# Fitting an antibody to a HicB-like antitoxin

Look first at one leucine. It sits on a helix of our target, a greasy side chain with a glutamate one turn before it and an asparagine one turn after. The target is a HicB-like antitoxin domain-containing protein from Candidatus Falkowbacteria, and our binder is an antibody Fv.

Here is the target: MENKTFQINLIAEKEGGYTVTVPQLPGCVSYGKTIEEAKRNIQEAVSLHLANVKEHNKRDFKSIINKTVFSTVIEIKESCA

And here is the starting antibody: VH: EVQLQQSGAELVKPGASVKLSCTASGFSLTYYYIHWVKQRPEKGLEWIGRINVKLGITKYDPKFQDKATITADTSSNTAYLQLSSLTSEDTAVYYCAGSDYGGMDYWGQGTTLTVSS VL: DIQMTQSPASLSASVGETVTITCRASGNIRNQLAWYQQKQGKSPQLLVYNAKTLADGVPSRFSGSGSGTQYSLKINSLQPEDFGSYYCQHYLIAPATFGGGTKLEIK

Structure prediction before any mutation:
Amino acid sequence: MENKTFQINLIAEKEGGYTVTVPQLPGCVSYGKTIEEAKRNIQEAVSLHLANVKEHNKRDFKSIINKTVFSTVIEIKESCA
Amino acid sequence: EVQLQQSGAELVKPGASVKLSCTASGFSLTYYYIHWVKQRPEKGLEWIGRINVKLGITKYDPKFQDKATITADTSSNTAYLQLSSLTSEDTAVYYCAGSDYGGMDYWGQGTTLTVSS
Amino acid sequence: DIQMTQSPASLSASVGETVTITCRASGNIRNQLAWYQQKQGKSPQLLVYNAKTLADGVPSRFSGSGSGTQYSLKINSLQPEDFGSYYCQHYLIAPATFGGGTKLEIK
């Protein structure tokens, strides 16, 4: 069985720390005072959620696990006056 | 049927320790965070802490970090709350509750703890 | 730590009225908020999670709203069984603190 990877988004909060979200799992959100803490917290939450969904809704679990997700960046050209 | 069944009422003396239990039936605790919540009539609901039962990772409200110890035993599908150095301030109903990453949607029936000389 | 300020502390209303209970968080909780109902002598029950999602079996007269630091629970067309205590709770980060509660009484 291969390890599964999930994209995460980190949002620096004005009050300090980072909120972390998982695009593949809407509603799965965590927070940490540092990036490392936020990553640990979201990893724990995702693992628990996947275990729960796998046990209670195998159809949804397979949909989550089998989805291929790509991340990239785009450049927006600013026009100079 | 998913249920959290808590241990019975306790009457204990100040200075003692007590260990409350919360047993799951119909599901494995390893799929949930198990939380403990204290309720005194005038204080409302107070979050004590939680355990990730599969990983054994605990988190506590700082107010309870020196008072409470949360553990679990996967073989008996039971979570525990140990309270130490009991005082009259510890007299309350204690609930266990289960969640994944939303709100707590499974609640035990509560255990009444009375600390009296 | 994030503190939850819930208002009002008590509320009297008649059957058929609409009531609103509010919670303010001391920091942005990103909709990681639940509402609970507790009837006297019973365990709390989840009404709303993720700020706006009704838990299974909860009547549609209940609704959650808000974002950021301000959240509300609205009960339309109050029924006799709706009297009791209501609590908000955030669960963004430990400690997952509760608001102080609102006791809803029949007028």

Every structure and outcome we discuss comes from computed models of the interface, with nothing measured at the bench. Antibody residues carry H: for heavy chain or L: for light, numbered sequentially along each chain. Residues without a prefix are the target's.

Our leucine is Leu48. The heavy chain covers its helix, from Asn41 to His56, while the light chain lies against strands bearing Ile11, Glu13, Thr19, Val29 and Tyr31. We compare each candidate with the parent sequence, meaning the best design so far.

## 1. H:Leu29 to Ile and H:Lys54 to Tyr

We begin with H:Leu29 to Ile in CDR-H1 and H:Lys54 to Tyr in CDR-H2, and the candidate comes out ahead in the prediction. Neither residue at position 29 holds a steady contact, nor does the old lysine. The tyrosine, though, settles against Ser47, Leu48 and Ala51, and H:Lys59 gains a salt bridge to Glu44. A ring covering this largely nonpolar patch is the likely benefit, although the mutations arrive together. Both enter the parent sequence.

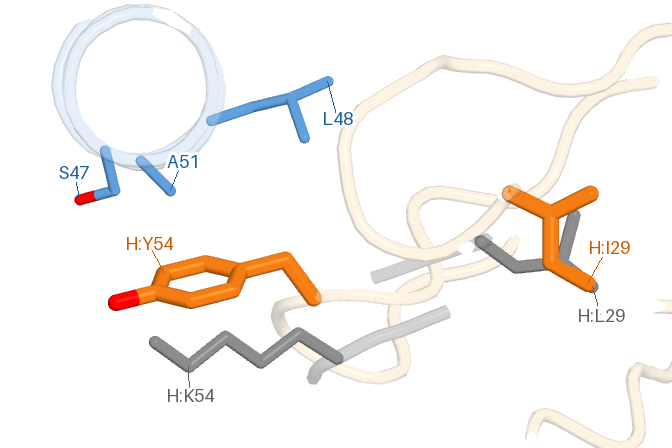
H:Lys54 to Tyr and H:Leu29 to Ile with Ser47, Leu48 and Ala51, showing old side chains in gray, new ones in orange and target residues in blue. Throughout, dashed lines are the polar contacts of just the one model drawn; the text counts only contacts that most of the models share.

## 2. H:Tyr32 to Phe and H:Ile57 to Leu

Pair H:Tyr32 to Phe with H:Ile57 to Leu, and the prediction puts the candidate behind. The tyrosine rests against His56, whereas phenylalanine only grazes Leu48, Asn52 and His56. In CDR-H2, leucine meets Glu44 just as isoleucine does. The looser fit at 32 is a plausible cause, but we cannot separate the two.

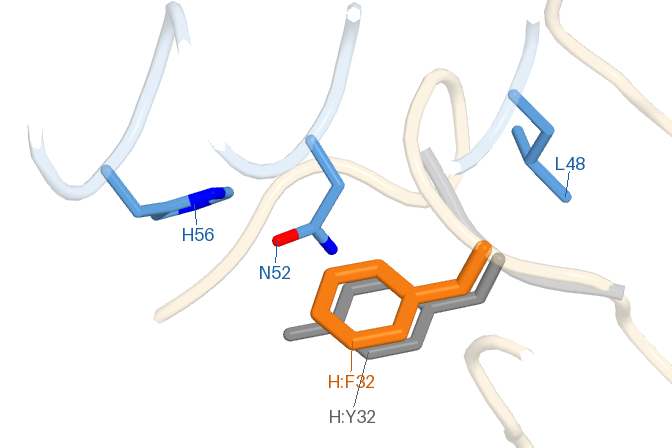
H:Tyr32 to Phe beside Leu48, Asn52 and His56.

## 3. H:Tyr54 to Asp

On its own, H:Tyr54 to Asp falls behind in the prediction. Aspartate keeps none of the ring's contacts with Ser47, Leu48 and Ala51, and neighboring H:Asn52 and H:Leu55 lose their packing on Leu48 and Glu44, respectively. Neither charged residue we have seen here engages the patch, which suggests that it wants a broad, uncharged surface. Tyrosine stays.

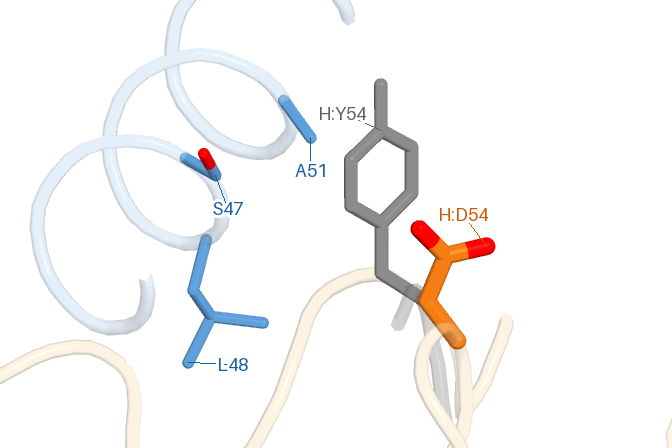
H:Tyr54 to Asp near Ser47, Leu48 and Ala51.

## 4. H:Tyr31 to Lys and H:Asp100 to Ser

Now take H:Tyr31 to Lys with H:Asp100 to Ser, a candidate that lands far behind in the prediction. In the parent, this CDR-H1 tyrosine lies across Ala51, Asn52, Glu55 and His56, hydrogen bonding to Glu55 and, through a backbone link, to Asn52. The CDR-H3 aspartate merely brushes Asn52. The mutant cannot be placed on the target with confidence, so we have no new contacts to read. Losing the well-connected ring is the natural suspect.

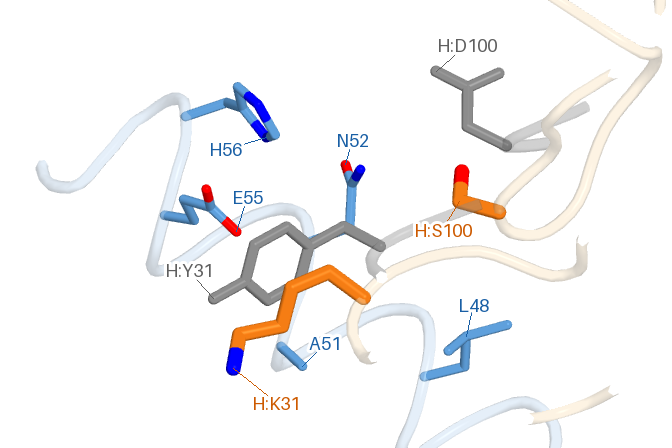
H:Tyr31 to Lys and H:Asp100 to Ser with Leu48, Ala51, Asn52, Glu55 and His56.

## 5. H:Tyr32 to Thr, L:Asn28 to Trp and L:Arg30 to Ser

Combining H:Tyr32 to Thr, L:Asn28 to Trp and L:Arg30 to Ser leaves us far behind in the prediction. Threonine gives up His56, and H:Tyr31 loses its hydrogen bond to Glu55. In CDR-L1, arginine's salt bridge to Glu13 and packing on Ile11 and Thr19 give way to serine's hydrogen bond with Thr19. Tryptophan packs and hydrogen bonds with Glu13, replacing a backbone bond to Glu15. Apparently that cannot offset losses on both chains.

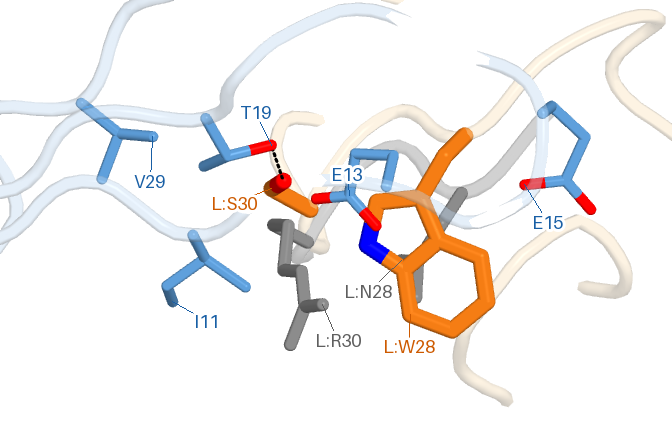
L:Arg30 to Ser and L:Asn28 to Trp among Ile11, Glu13, Glu15, Thr19 and Val29.

## 6. L:Arg30 to His and L:Ile93 to Leu

With L:Arg30 to His and L:Ile93 to Leu, the prediction is essentially level. Histidine gives up the salt bridge and Ile11, but hydrogen bonds to both Glu13 and Thr19. In CDR-L3, leucine takes over isoleucine's contact with Tyr31. So hydrogen bonding to Glu13 may stand in for a charge pair. The parent sequence is unchanged.

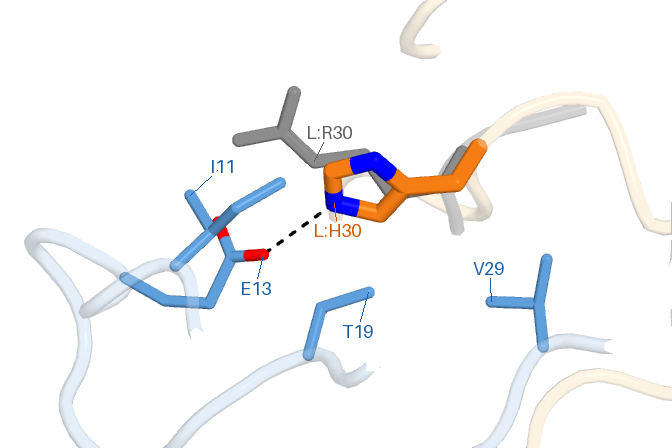
L:Arg30 to His with Ile11, Glu13, Thr19 and Val29.

## 7. L:Gly27 to Tyr

What about L:Gly27 to Tyr? The prediction calls it a draw. Glycine hardly reaches Glu15, while tyrosine lies against Glu13, Glu15 and Tyr31 and hydrogen bonds to Tyr31 and the Gly16 backbone. Meanwhile, L:Asn28 loses its bond to Glu15 and L:Leu92 loses Ser30. Gains and losses may cancel, so a busier interface need not be a better one. We keep glycine.

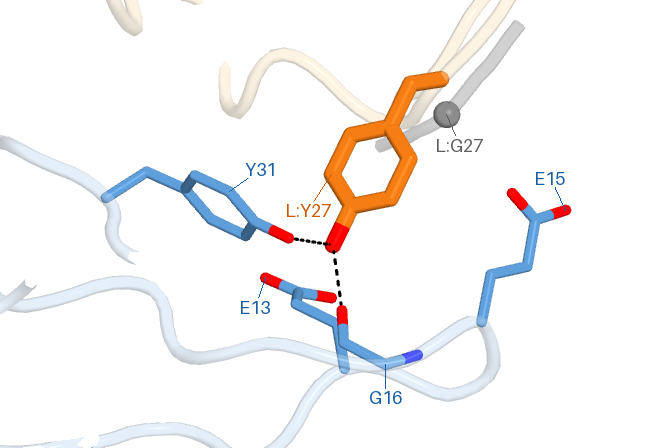
L:Gly27 to Tyr alongside Glu13, Glu15, Gly16 and Tyr31.

## 8. H:Thr30 to Asn and L:Arg30 to Glu

The candidate carrying H:Thr30 to Asn and L:Arg30 to Glu comes out behind in the prediction. Heavy-chain position 30 only skims Leu48 either way, though H:Tyr54 loses its hold on that leucine. On the light chain, glutamate still touches Thr19 but puts a negative charge beside Glu13. Trading attraction for repulsion probably contributes to the setback.

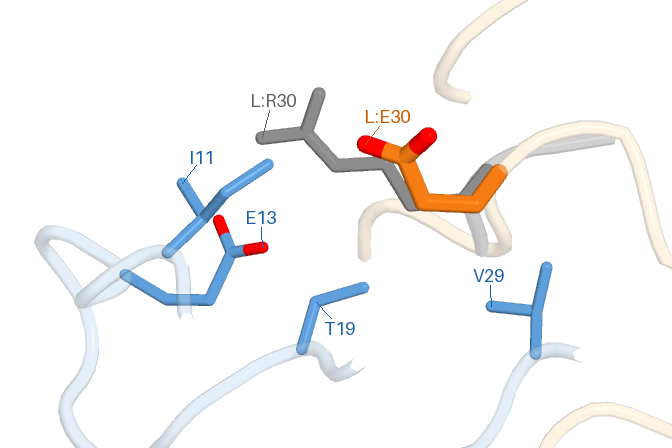
L:Arg30 to Glu next to Ile11, Glu13, Thr19 and Val29.

## 9. L:Gln32 to Tyr

A single mutation, L:Gln32 to Tyr, drops the candidate far behind in the prediction. Both side chains pack against Val29, but with tyrosine present, L:Leu92 loses Ser30 and Tyr31. H:Asn52 gains a hydrogen bond to the Glu44 backbone. Perhaps the rigid ring crowds this part of the interface, although the contacts do not fully explain so large a loss.

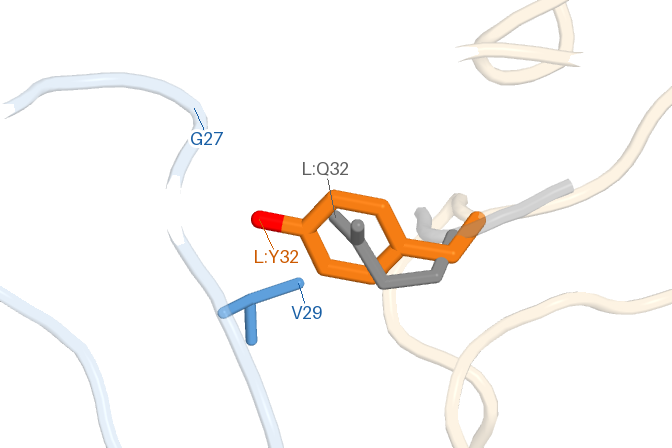
L:Gln32 to Tyr near the target's Gly27 and Val29.

## 10. H:Tyr31 to Lys, H:Leu55 to Glu and L:Ala55 to Glu

Here we have H:Tyr31 to Lys, H:Leu55 to Glu and L:Ala55 to Glu, and the prediction places them far behind. The model finds no reliable way to seat this antibody. Besides removing the ring from the helix, the candidate puts an acid where H:Leu55 leans on Glu44, inviting repulsion. L:Ala55, in CDR-L2, has no stable contact to lose. Either heavy-chain mutation could be responsible.

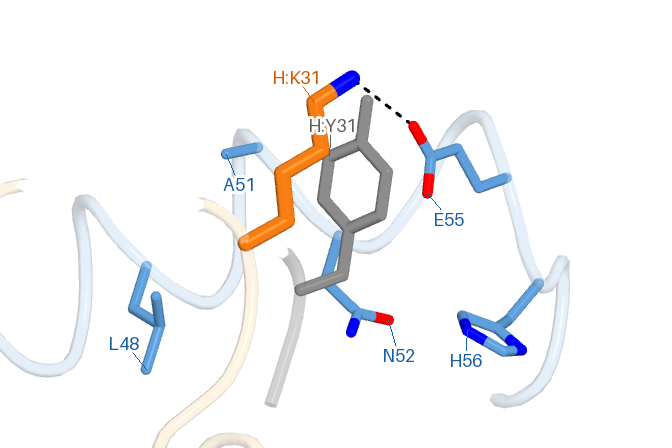
H:Tyr31 to Lys with Leu48, Ala51, Asn52, Glu55 and His56.

## 11. L:Ile93 to Ser

Make just L:Ile93 to Ser, and we come out ahead in the prediction. Serine still packs against Tyr31, and L:Leu92 loses Ser30, so the contacts offer no clear explanation. Since leucine also brings no gain here in candidate 6, a small polar side chain may suit the spot better than a bulky hydrophobic one. Serine joins the parent sequence.

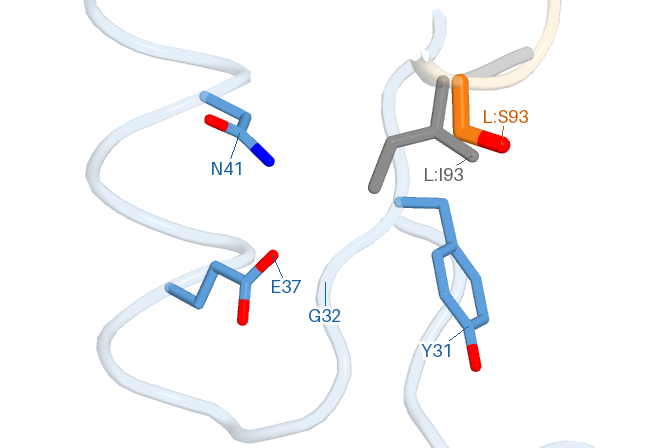
L:Ile93 to Ser with Tyr31, Gly32, Glu37 and Asn41.

## 12. H:Asp100 to Thr, L:Lys52 to Asn and L:Ala94 to Glu

Together, H:Asp100 to Thr, L:Lys52 to Asn and L:Ala94 to Glu move ahead in the prediction. In the current parent, the aspartate hydrogen bonds to His49; threonine packs against Asn52 instead. H:Lys59 loses its salt bridge to Glu44, and neither light-chain position contacts the target steadily, before or after. Burying a neutral side chain may cost less than burying an acid, but no mutation can take sole credit. We carry all three forward.

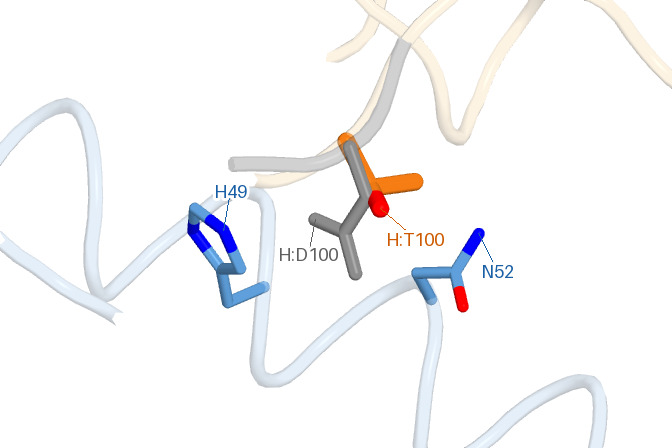
H:Asp100 to Thr beside His49 and Asn52.

## 13. H:Tyr101 to Ala

Trimming H:Tyr101 to Ala makes no real difference to the prediction. The CDR-H3 tyrosine rests on Gly27 and His49, while alanine keeps only Gly27. We infer that this ring contributes little overall, despite its size. With nothing gained, the parent keeps it.

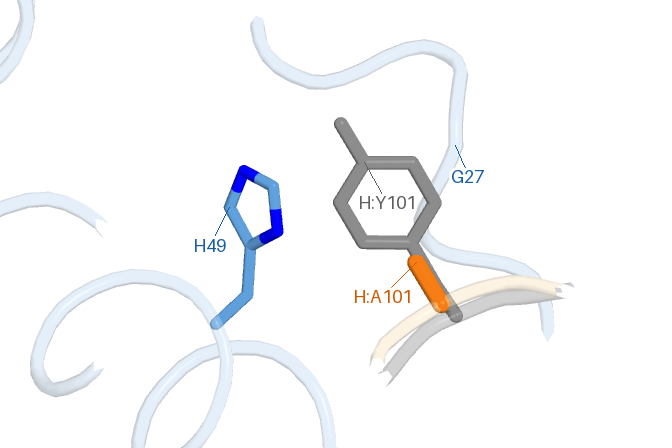
H:Tyr101 to Ala by the target's Gly27 and His49.

## 14. H:Tyr31 to His, H:Leu55 to Asn and H:Tyr101 to Phe

The combination of H:Tyr31 to His, H:Leu55 to Asn and H:Tyr101 to Phe trails far behind in the prediction. Histidine keeps Ala51, Asn52 and Glu55, but loses His56 and the backbone bond to Asn52. Asparagine hydrogen bonds to Glu44 where leucine packs, and phenylalanine adds Cys28 to the old contacts. H:Tyr32, H:Asn52 and H:Tyr54 all lose some packing on the helix. Since position 101 tolerates even alanine, suspicion falls on 31 and 55.

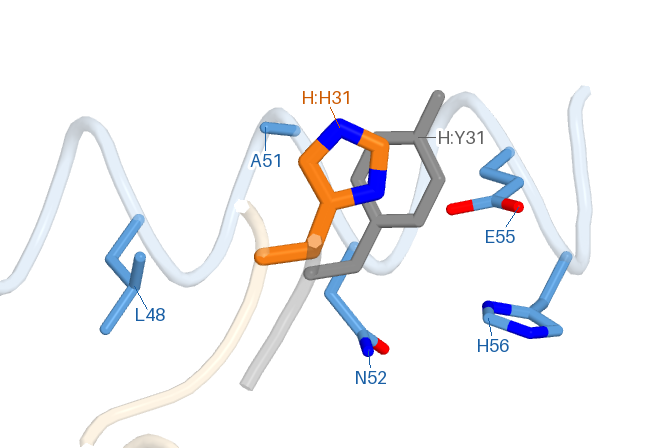
H:Tyr31 to His with Leu48, Ala51, Asn52, Glu55 and His56.

## 15. H:Tyr31 to Lys and H:Tyr33 to Val

Put H:Tyr31 to Lys together with H:Tyr33 to Val, and the candidate comes out far behind in the prediction. Valine preserves the contact with Leu48. Lysine, which you might expect to pair with Glu55, only grazes it and Leu48, and neighboring residues loosen their grip on the helix. A flexible chain seems a poor substitute for that flat ring.

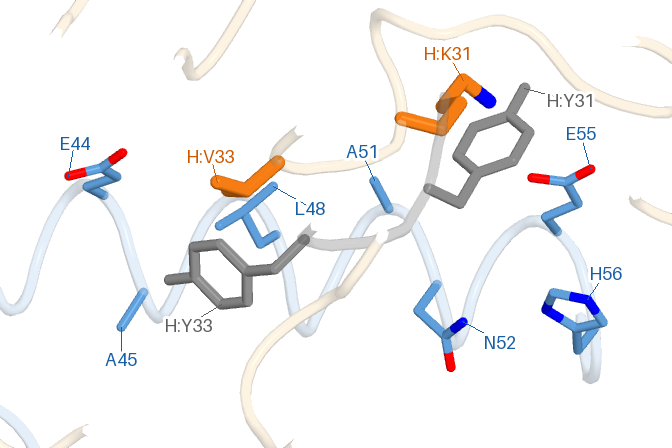
H:Tyr31 to Lys and H:Tyr33 to Val along Glu44, Ala45, Leu48, Ala51, Asn52, Glu55 and His56.

## 16. H:Tyr33 to Asn and H:Tyr101 to Val

For H:Tyr33 to Asn with H:Tyr101 to Val, the prediction stays about even, and the parent stands. Asparagine scarcely reaches Leu48, while valine retains Gly27 and His49. Both rings appear dispensable, which points toward position 31 as the main trouble in the previous candidate.

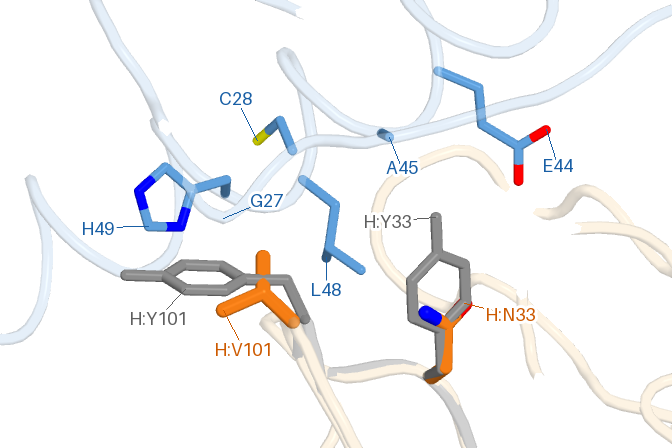
H:Tyr101 to Val and H:Tyr33 to Asn with Gly27, Cys28, Glu44, Ala45, Leu48 and His49.

## What the target asks for

Our best design is candidate 12, which includes the mutations from candidates 1 and 11. It comes out far ahead of the start in the prediction, with moderate confidence in its modelled interface.

Here is its sequence: VH: EVQLQQSGAELVKPGASVKLSCTASGFSITYYYIHWVKQRPEKGLEWIGRINVYLGITKYDPKFQDKATITADTSSNTAYLQLSSLTSEDTAVYYCAGSTYGGMDYWGQGTTLTVSS VL: DIQMTQSPASLSASVGETVTITCRASGNIRNQLAWYQQKQGKSPQLLVYNANTLADGVPSRFSGSGSGTQYSLKINSLQPEDFGSYYCQHYLSEPATFGGGTKLEIK

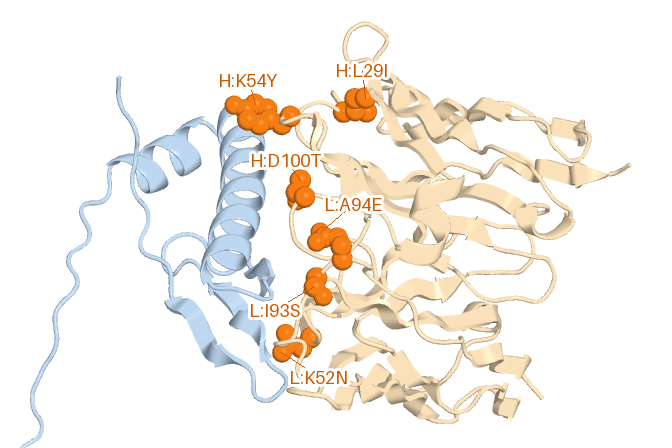
The final complex, with the target pale blue, the antibody pale orange and side chains that differ from the start as orange spheres.

Above all, the predictions favor tyrosines along the helix. H:Tyr54 covers Ser47, Leu48 and Ala51, and H:Tyr31 spans Ala51 to His56, with H:Tyr32 beside it. Every candidate replacing H:Tyr31 falls far behind, though always with other mutations present. Glu44 is met by a salt bridge from H:Arg50, a hydrogen bond from H:Asn52 and packing from H:Leu55 and H:Ile57. Threonine at H:100 is part of a favored combination, while H:33 and H:101 accept smaller side chains.

On the strands, the predictions favor arginine or histidine at L:30 facing Glu13, glutamine at L:32 against Val29, and serine at L:93 beside Tyr31. They argue against a tyrosine at L:32, an acid at H:54 and, more tentatively, acids facing Glu13 or Glu44.